# A nanobody against a Mu-like prophage FluMu N-terminal domain-containing protein from Nitrosomonas

Target sequence: MATKTEKTTEAENESSAKPKVKALRVRAFNDHFRRAGITFNKEEQIIKLIDLTTEQITQIKSEPMLAVSEIETDE

Starting nanobody, numbered sequentially like the target: QVQLVESGGGSVQAGGSLRLSCAASGSTSSIQNYGWFRQAPGKEREGVAALSSSGSNFYYANSVKGRFTVSLDNAKNTVYLQMNSLKPEDTALYYCAAIVLVSSPSGDPSDVLYWGQGTQVTVSA

Here is the predicted structure of the unmutated complex.
Amino acid sequence: MATKTEKTTEAENESSAKPKVKALRVRAFNDHFRRAGITFNKEEQIIKLIDLTTEQITQIKSEPMLAVSEIETDE
Amino acid sequence: QVQLVESGGGSVQAGGSLRLSCAASGSTSSIQNYGWFRQAPGKEREGVAALSSSGSNFYYANSVKGRFTVSLDNAKNTVYLQMNSLKPEDTALYYCAAIVLVSSPSGDPSDVLYWGQGTQVTVSA
């Protein structure tokens, strides 16, 4: 009884990773907190860094009324 | 895993001063920011003052600028609110709050907000 085993190695050349972009995850202690020309609320917002000026990024990251994390997200 | 305990509230006459304290315990090295908030009866809670745990960045509500000063003693993990020139409008329950940055199981950073129980400040005309 002949058993033929064929091992096919498929190269997974499909990138499962779409381009990742840097973003800020931001929420405020209170609703309606304005900083850097943006209104923040208790619910988080995700804002891509490409959509912010350098000044806005600095203002947001340095604001103690905001909880700020830098994350990577899909385009 | 942070606990915040406020103290120093009380009753004073208008023009007087009070110093509030907020002692932090637990995972205090993860605290990013401290804040002082207040809520008067029938009003929404409002931000009063805040600072980064580094001590470099500050926030003050316009209604308290020049009268209130927030400060931090990192050695004691205690944040203070010095309140001078108090007005009846400053009457409220004052809360300490902290932002803590934590890692999620996926490795992305996230935040948790912690609140104290509050300390009452009453300013008589």

Every statement about binding rests on a prediction, since structures and outcomes alike are computed rather than measured.

## CDR3 and its neighboring loops

Q: What does I99→Y + P109→V do in the binder's CDR3?

A: Predicted affinity decreases. Tyrosine keeps isoleucine's contacts with target F29 and A67, while valine rests against target R25 but loses proline's backbone hydrogen bond to it. Binder D111 gains packing on target R27, and binder W115 leaves target F29. Either substitution could be responsible.

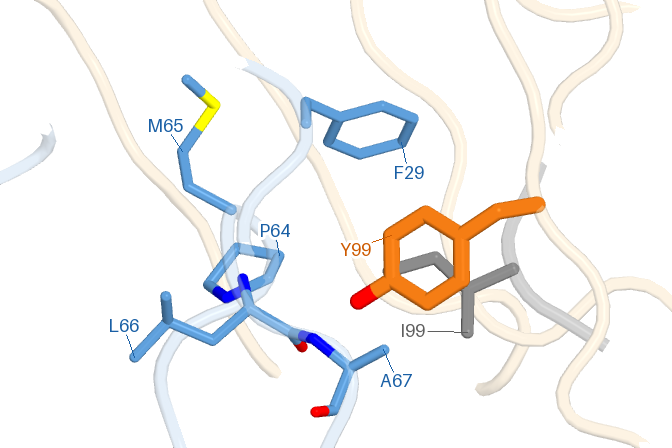
I99→Y beside target F29 and A67, with the old side chain gray, the new one orange and target residues blue. Throughout, dashed lines are the polar contacts of just the one model drawn; some don't hold up in repeat predictions, and the text doesn't count them.

Q: How does I99→M fare on its own?

A: It is predicted to diminish binding sharply, and no reliable pose emerges. Methionine is also hydrophobic, so isoleucine's compact, branched shape may be what suits target F29 and A67.

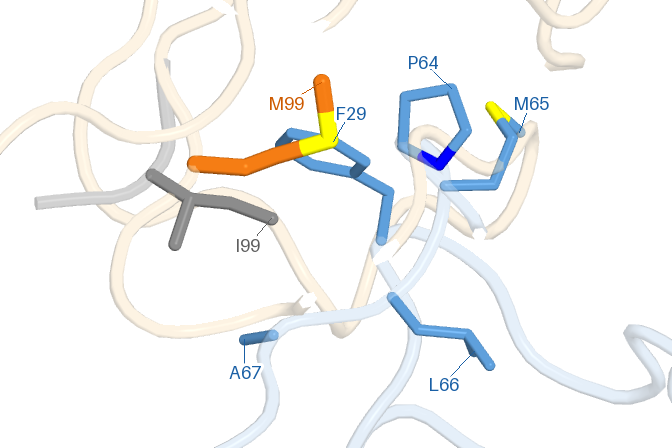
I99→M, overlaid on the earlier pose, near target F29 and A67.

Q: What follows from N33→I + F58→D, in CDR1 and CDR2?

A: Predicted affinity falls steeply, leaving the pose uncertain. Binder N33 hydrogen-bonds to the backbone of target P64 and L66, which an isoleucine side chain cannot do. Binder F58 only grazes target P64, but its replacement may contribute too.

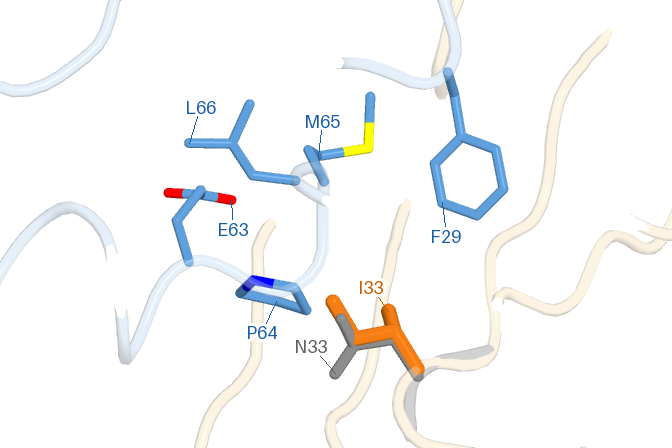
N33→I, overlaid on the earlier pose, near target P64 and L66.

## CDR2 and the edge of CDR3

Q: What happens with P109→Y in CDR3?

A: Predicted affinity holds steady, and the starting sequence remains the working design. Tyrosine keeps the hydrogen bond to target R25. That bond uses the binder's backbone, which may explain the tolerance.

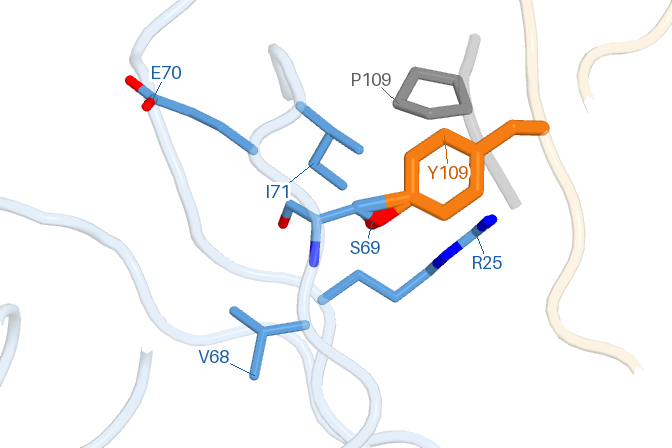
P109→Y beside target R25 and S69.

Q: What is the effect of L51→G in CDR2?

A: The substitution is predicted to diminish binding. Both residues hardly reach target P64, yet binder N33 shifts its packing from target P64 to F29, binder Y59 loses target F33, and binder W115 loses target F29. Leucine may support the binder's own shape.

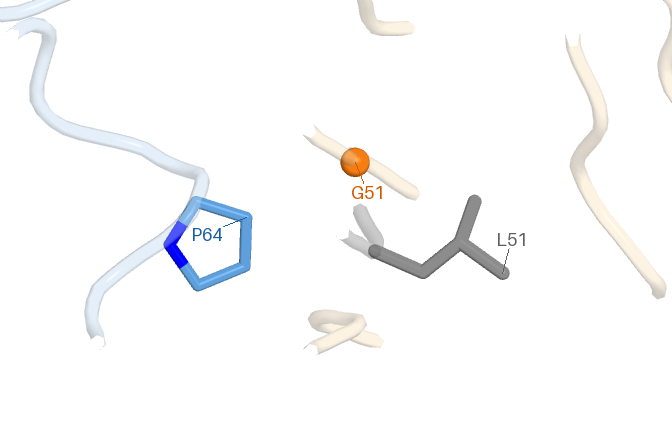
L51→G near target P64.

Q: How does S110→Y in CDR3 compare?

A: Predicted affinity increases, and this becomes the working design. Serine skims target R25 and S69, and tyrosine skims only R25, so the contacts do not explain the gain.

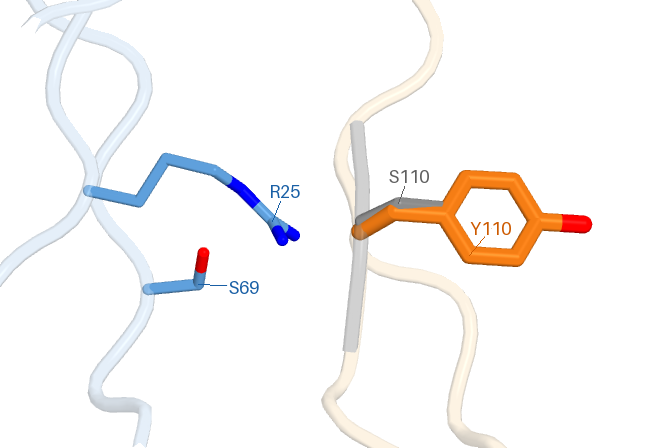
S110→Y near target R25 and S69.

Q: What does N57→R do in CDR2?

A: Predicted affinity decreases. Arginine lies against target S62, on a helix, just as asparagine does. Its positive charge may be unwelcome, though the contacts show no cause.

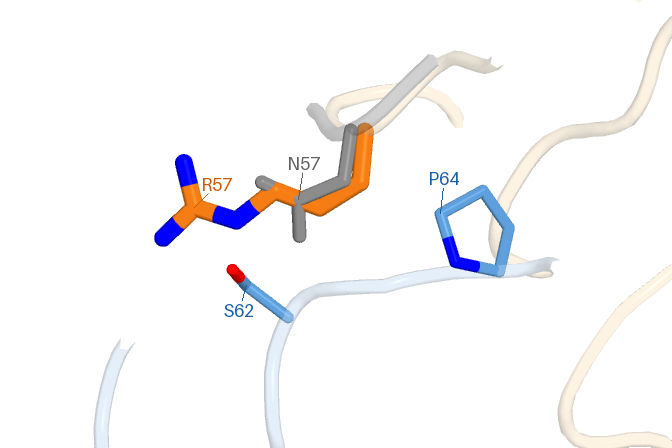
N57→R beside target S62 and P64.

Q: What comes of I99→Q + P109→G in CDR3?

A: The pair is predicted to diminish binding. Glutamine keeps target F29 and A67 and adds a hydrogen bond to the A67 backbone, while binder L113 gains target R27. Glycine retains the backbone bond to target R25 but loses proline's packing on target S69. A polar group in a hydrophobic patch or a looser loop could outweigh the additions.

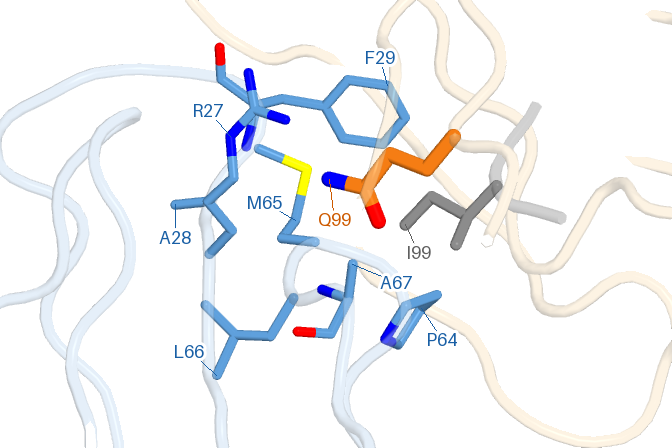
I99→Q beside target F29 and A67.

Q: How does F58→R in CDR2 turn out?

A: Predicted affinity drops. Neither side chain does more than brush target P64, so any explanation probably lies outside the direct contacts.

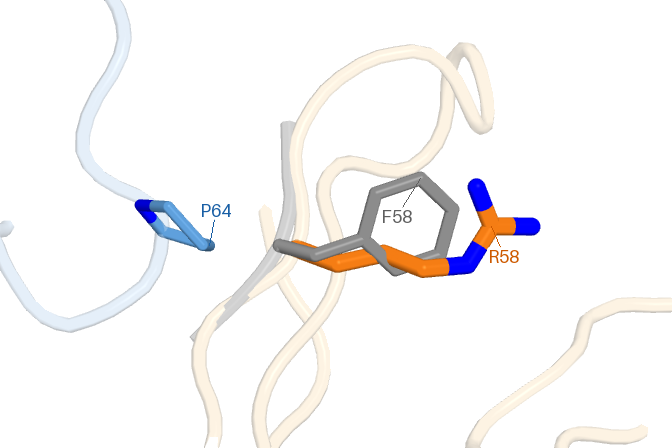
F58→R near target P64, with the old binder overlaid on the new pose.

Q: And N57→P, next door?

A: This design is predicted to diminish binding greatly, and it has no dependable pose. Proline restricts the backbone and lacks an amide hydrogen, so it may distort the loop that holds binder position 57 against target S62.

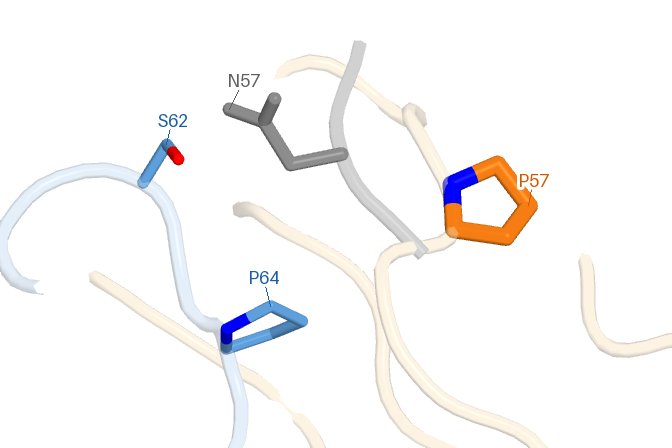
N57→P, overlaid on the earlier pose, near target S62 and P64.

## CDR3 along the target's strands

Q: What does D108→I do?

A: Predicted affinity is essentially unchanged, so aspartate stays. It packs against target I71, whereas isoleucine only lightly touches target I71 and R25. The added hydrophobicity apparently finds no snug site.

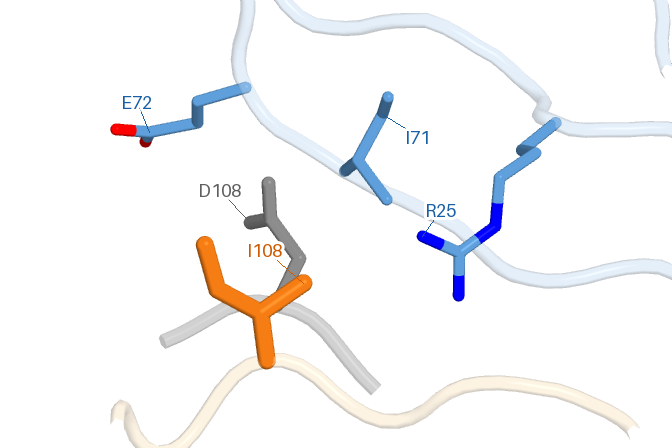
D108→I near target R25, I71 and E72.

Q: What is the result of D111→T + L113→F?

A: Together they are predicted to boost binding, and both join Y110 in the working design. Threonine preserves aspartate's backbone hydrogen bond to target R27 and its packing on target A67. Leucine meets only target F29, but phenylalanine spreads across R27, A28, F29 and A67.

Elsewhere, binder N57 gains target P64, binder P109 adds a backbone bond to target S69, and binder F37 loses target N30. The broad aromatic ring is a plausible cause of the gain, but neither substitution is tested alone.

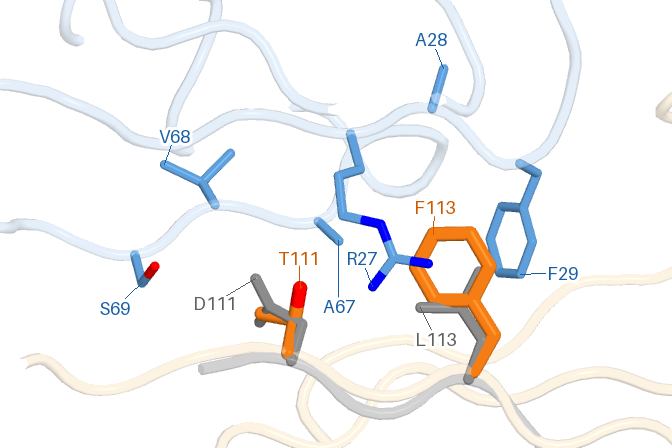
D111→T + L113→F beside target R27, A28, F29 and A67.

Q: How does D108→Q fare?

A: Predicted affinity stays level, and the substitution is not kept. Glutamine retains target I71, reaches target E72 and hydrogen-bonds to its backbone, while binder P109 also gains I71. These additions may be too exposed to water to matter.

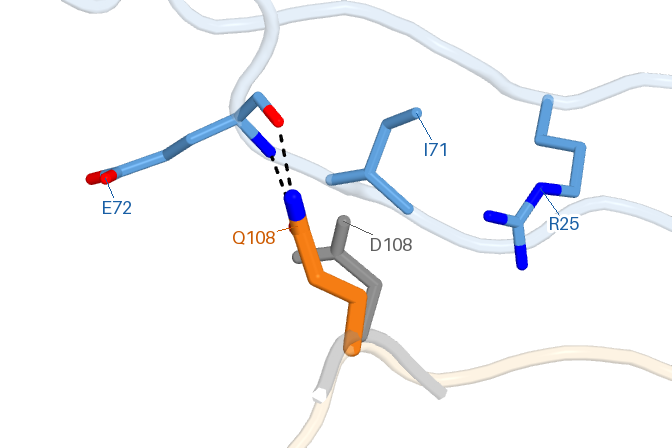
D108→Q beside target I71 and E72.

Q: What about Y110→R?

A: Little changes in predicted affinity, so tyrosine remains. It only skirts target R25 and S69, and arginine places a like charge near R25 without evident cost. The aromatic ring therefore seems dispensable.

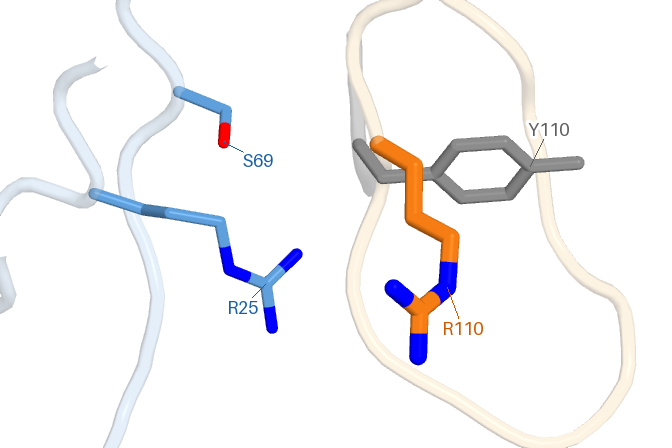
Y110→R near target R25 and S69.

## The rim and the target's P64 loop

Q: What does N57→Y do in CDR2?

A: Predicted affinity is about the same, and asparagine stays. Both residues rest on target S62 and P64. Since tyrosine fits, bulk alone is unlikely to explain the earlier result with arginine.

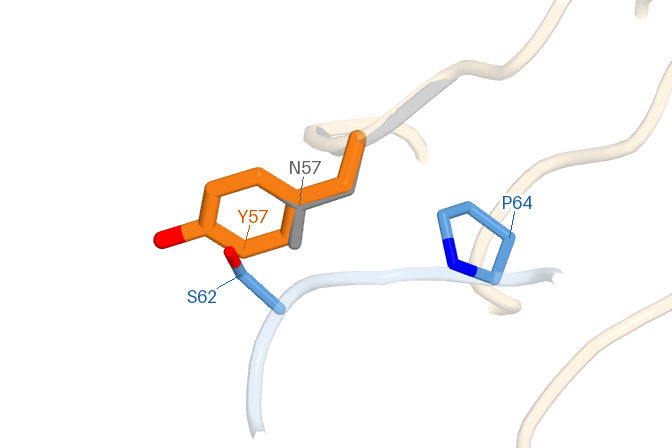
N57→Y beside target S62 and P64.

Q: How does D108→N in CDR3 compare?

A: It leaves predicted affinity much as it is and is not adopted. Asparagine keeps the packing on target I71 and, like glutamine, bonds to the backbone of target E72. Neither that bond nor the negative charge seems decisive.

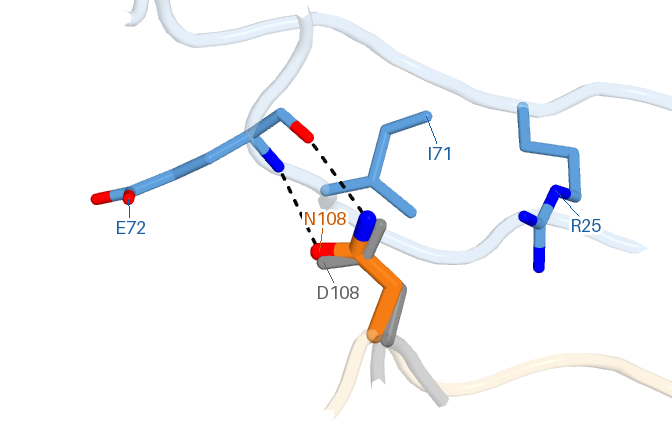
D108→N beside target I71 and E72.

Q: What follows from N33→I + A50→I, in CDR1 and CDR2?

A: Predicted affinity decreases sharply, with no trustworthy pose. Isoleucine again cannot supply binder N33's bonds to the target P64 and L66 backbone, and it may crowd target P64 and M65 where the small binder A50 fits. Both designs containing N33→I fall steeply, which implicates that substitution without isolating it.

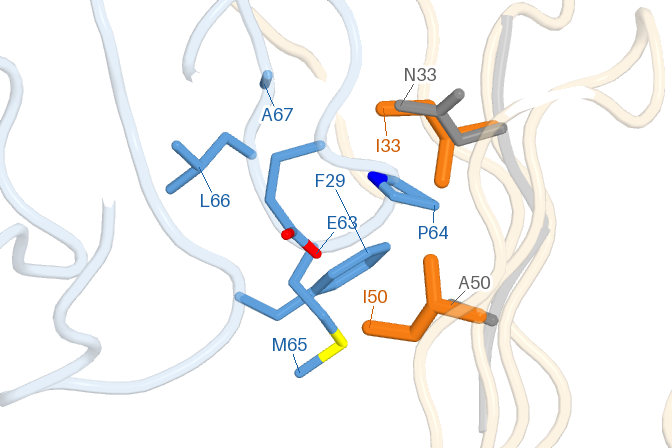
N33→I + A50→I, overlaid on the earlier pose, near target P64, M65 and L66.

Q: What is the effect of L51→W in CDR2?

A: It is predicted to diminish binding. Tryptophan, like leucine, scarcely meets target P64. With glycine also unfavorable, the binder may need a medium-sized side chain here for its own packing.

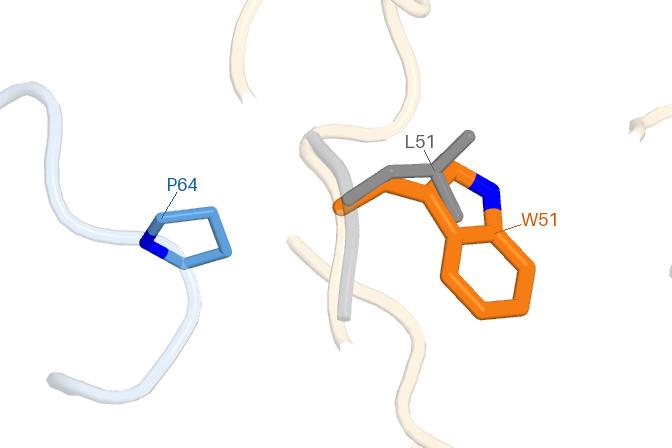
L51→W near target P64.

## What the target wants

The best design carries S110→Y + D111→T + L113→F. Its predicted affinity is far above that of the start, and its interface is modelled with confidence.

Final sequence: QVQLVESGGGSVQAGGSLRLSCAASGSTSSIQNYGWFRQAPGKEREGVAALSSSGSNFYYANSVKGRFTVSLDNAKNTVYLQMNSLKPEDTALYYCAAIVLVSSPSGDPYTVFYWGQGTQVTVSA

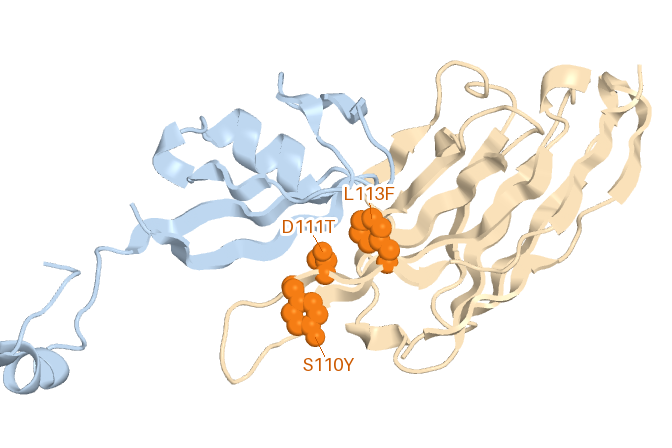
The final complex, with the target pale blue, the binder pale orange and side chains that differ from the start as orange spheres.

The predictions favor hydrophobic cover for target F29, supplied by binder F37, A97, I99, F113 and W115. Branched isoleucine suits position 99, and phenylalanine at 113, paired with T111, extends the cover to target R27, A28 and A67.

Around target P64, M65 and L66, they favor keeping binder N33 for hydrogen bonding, the small A50 for close packing, and aromatic Y59, which also reaches target F33. Along the strands, the backbone of binder P109 and T111 bonds to target R25, S69 and R27. The binder's rim is more permissive: 108 accepts aspartate, isoleucine or either amide, 110 tyrosine or arginine, and 57 asparagine or tyrosine.

The predictions argue against methionine at binder position 99, proline or arginine at 57, arginine at 58, and glycine or tryptophan at 51. Isoleucine at 33 or 50 and tyrosine or glutamine at 99 are also suspect, though each appears only alongside another substitution.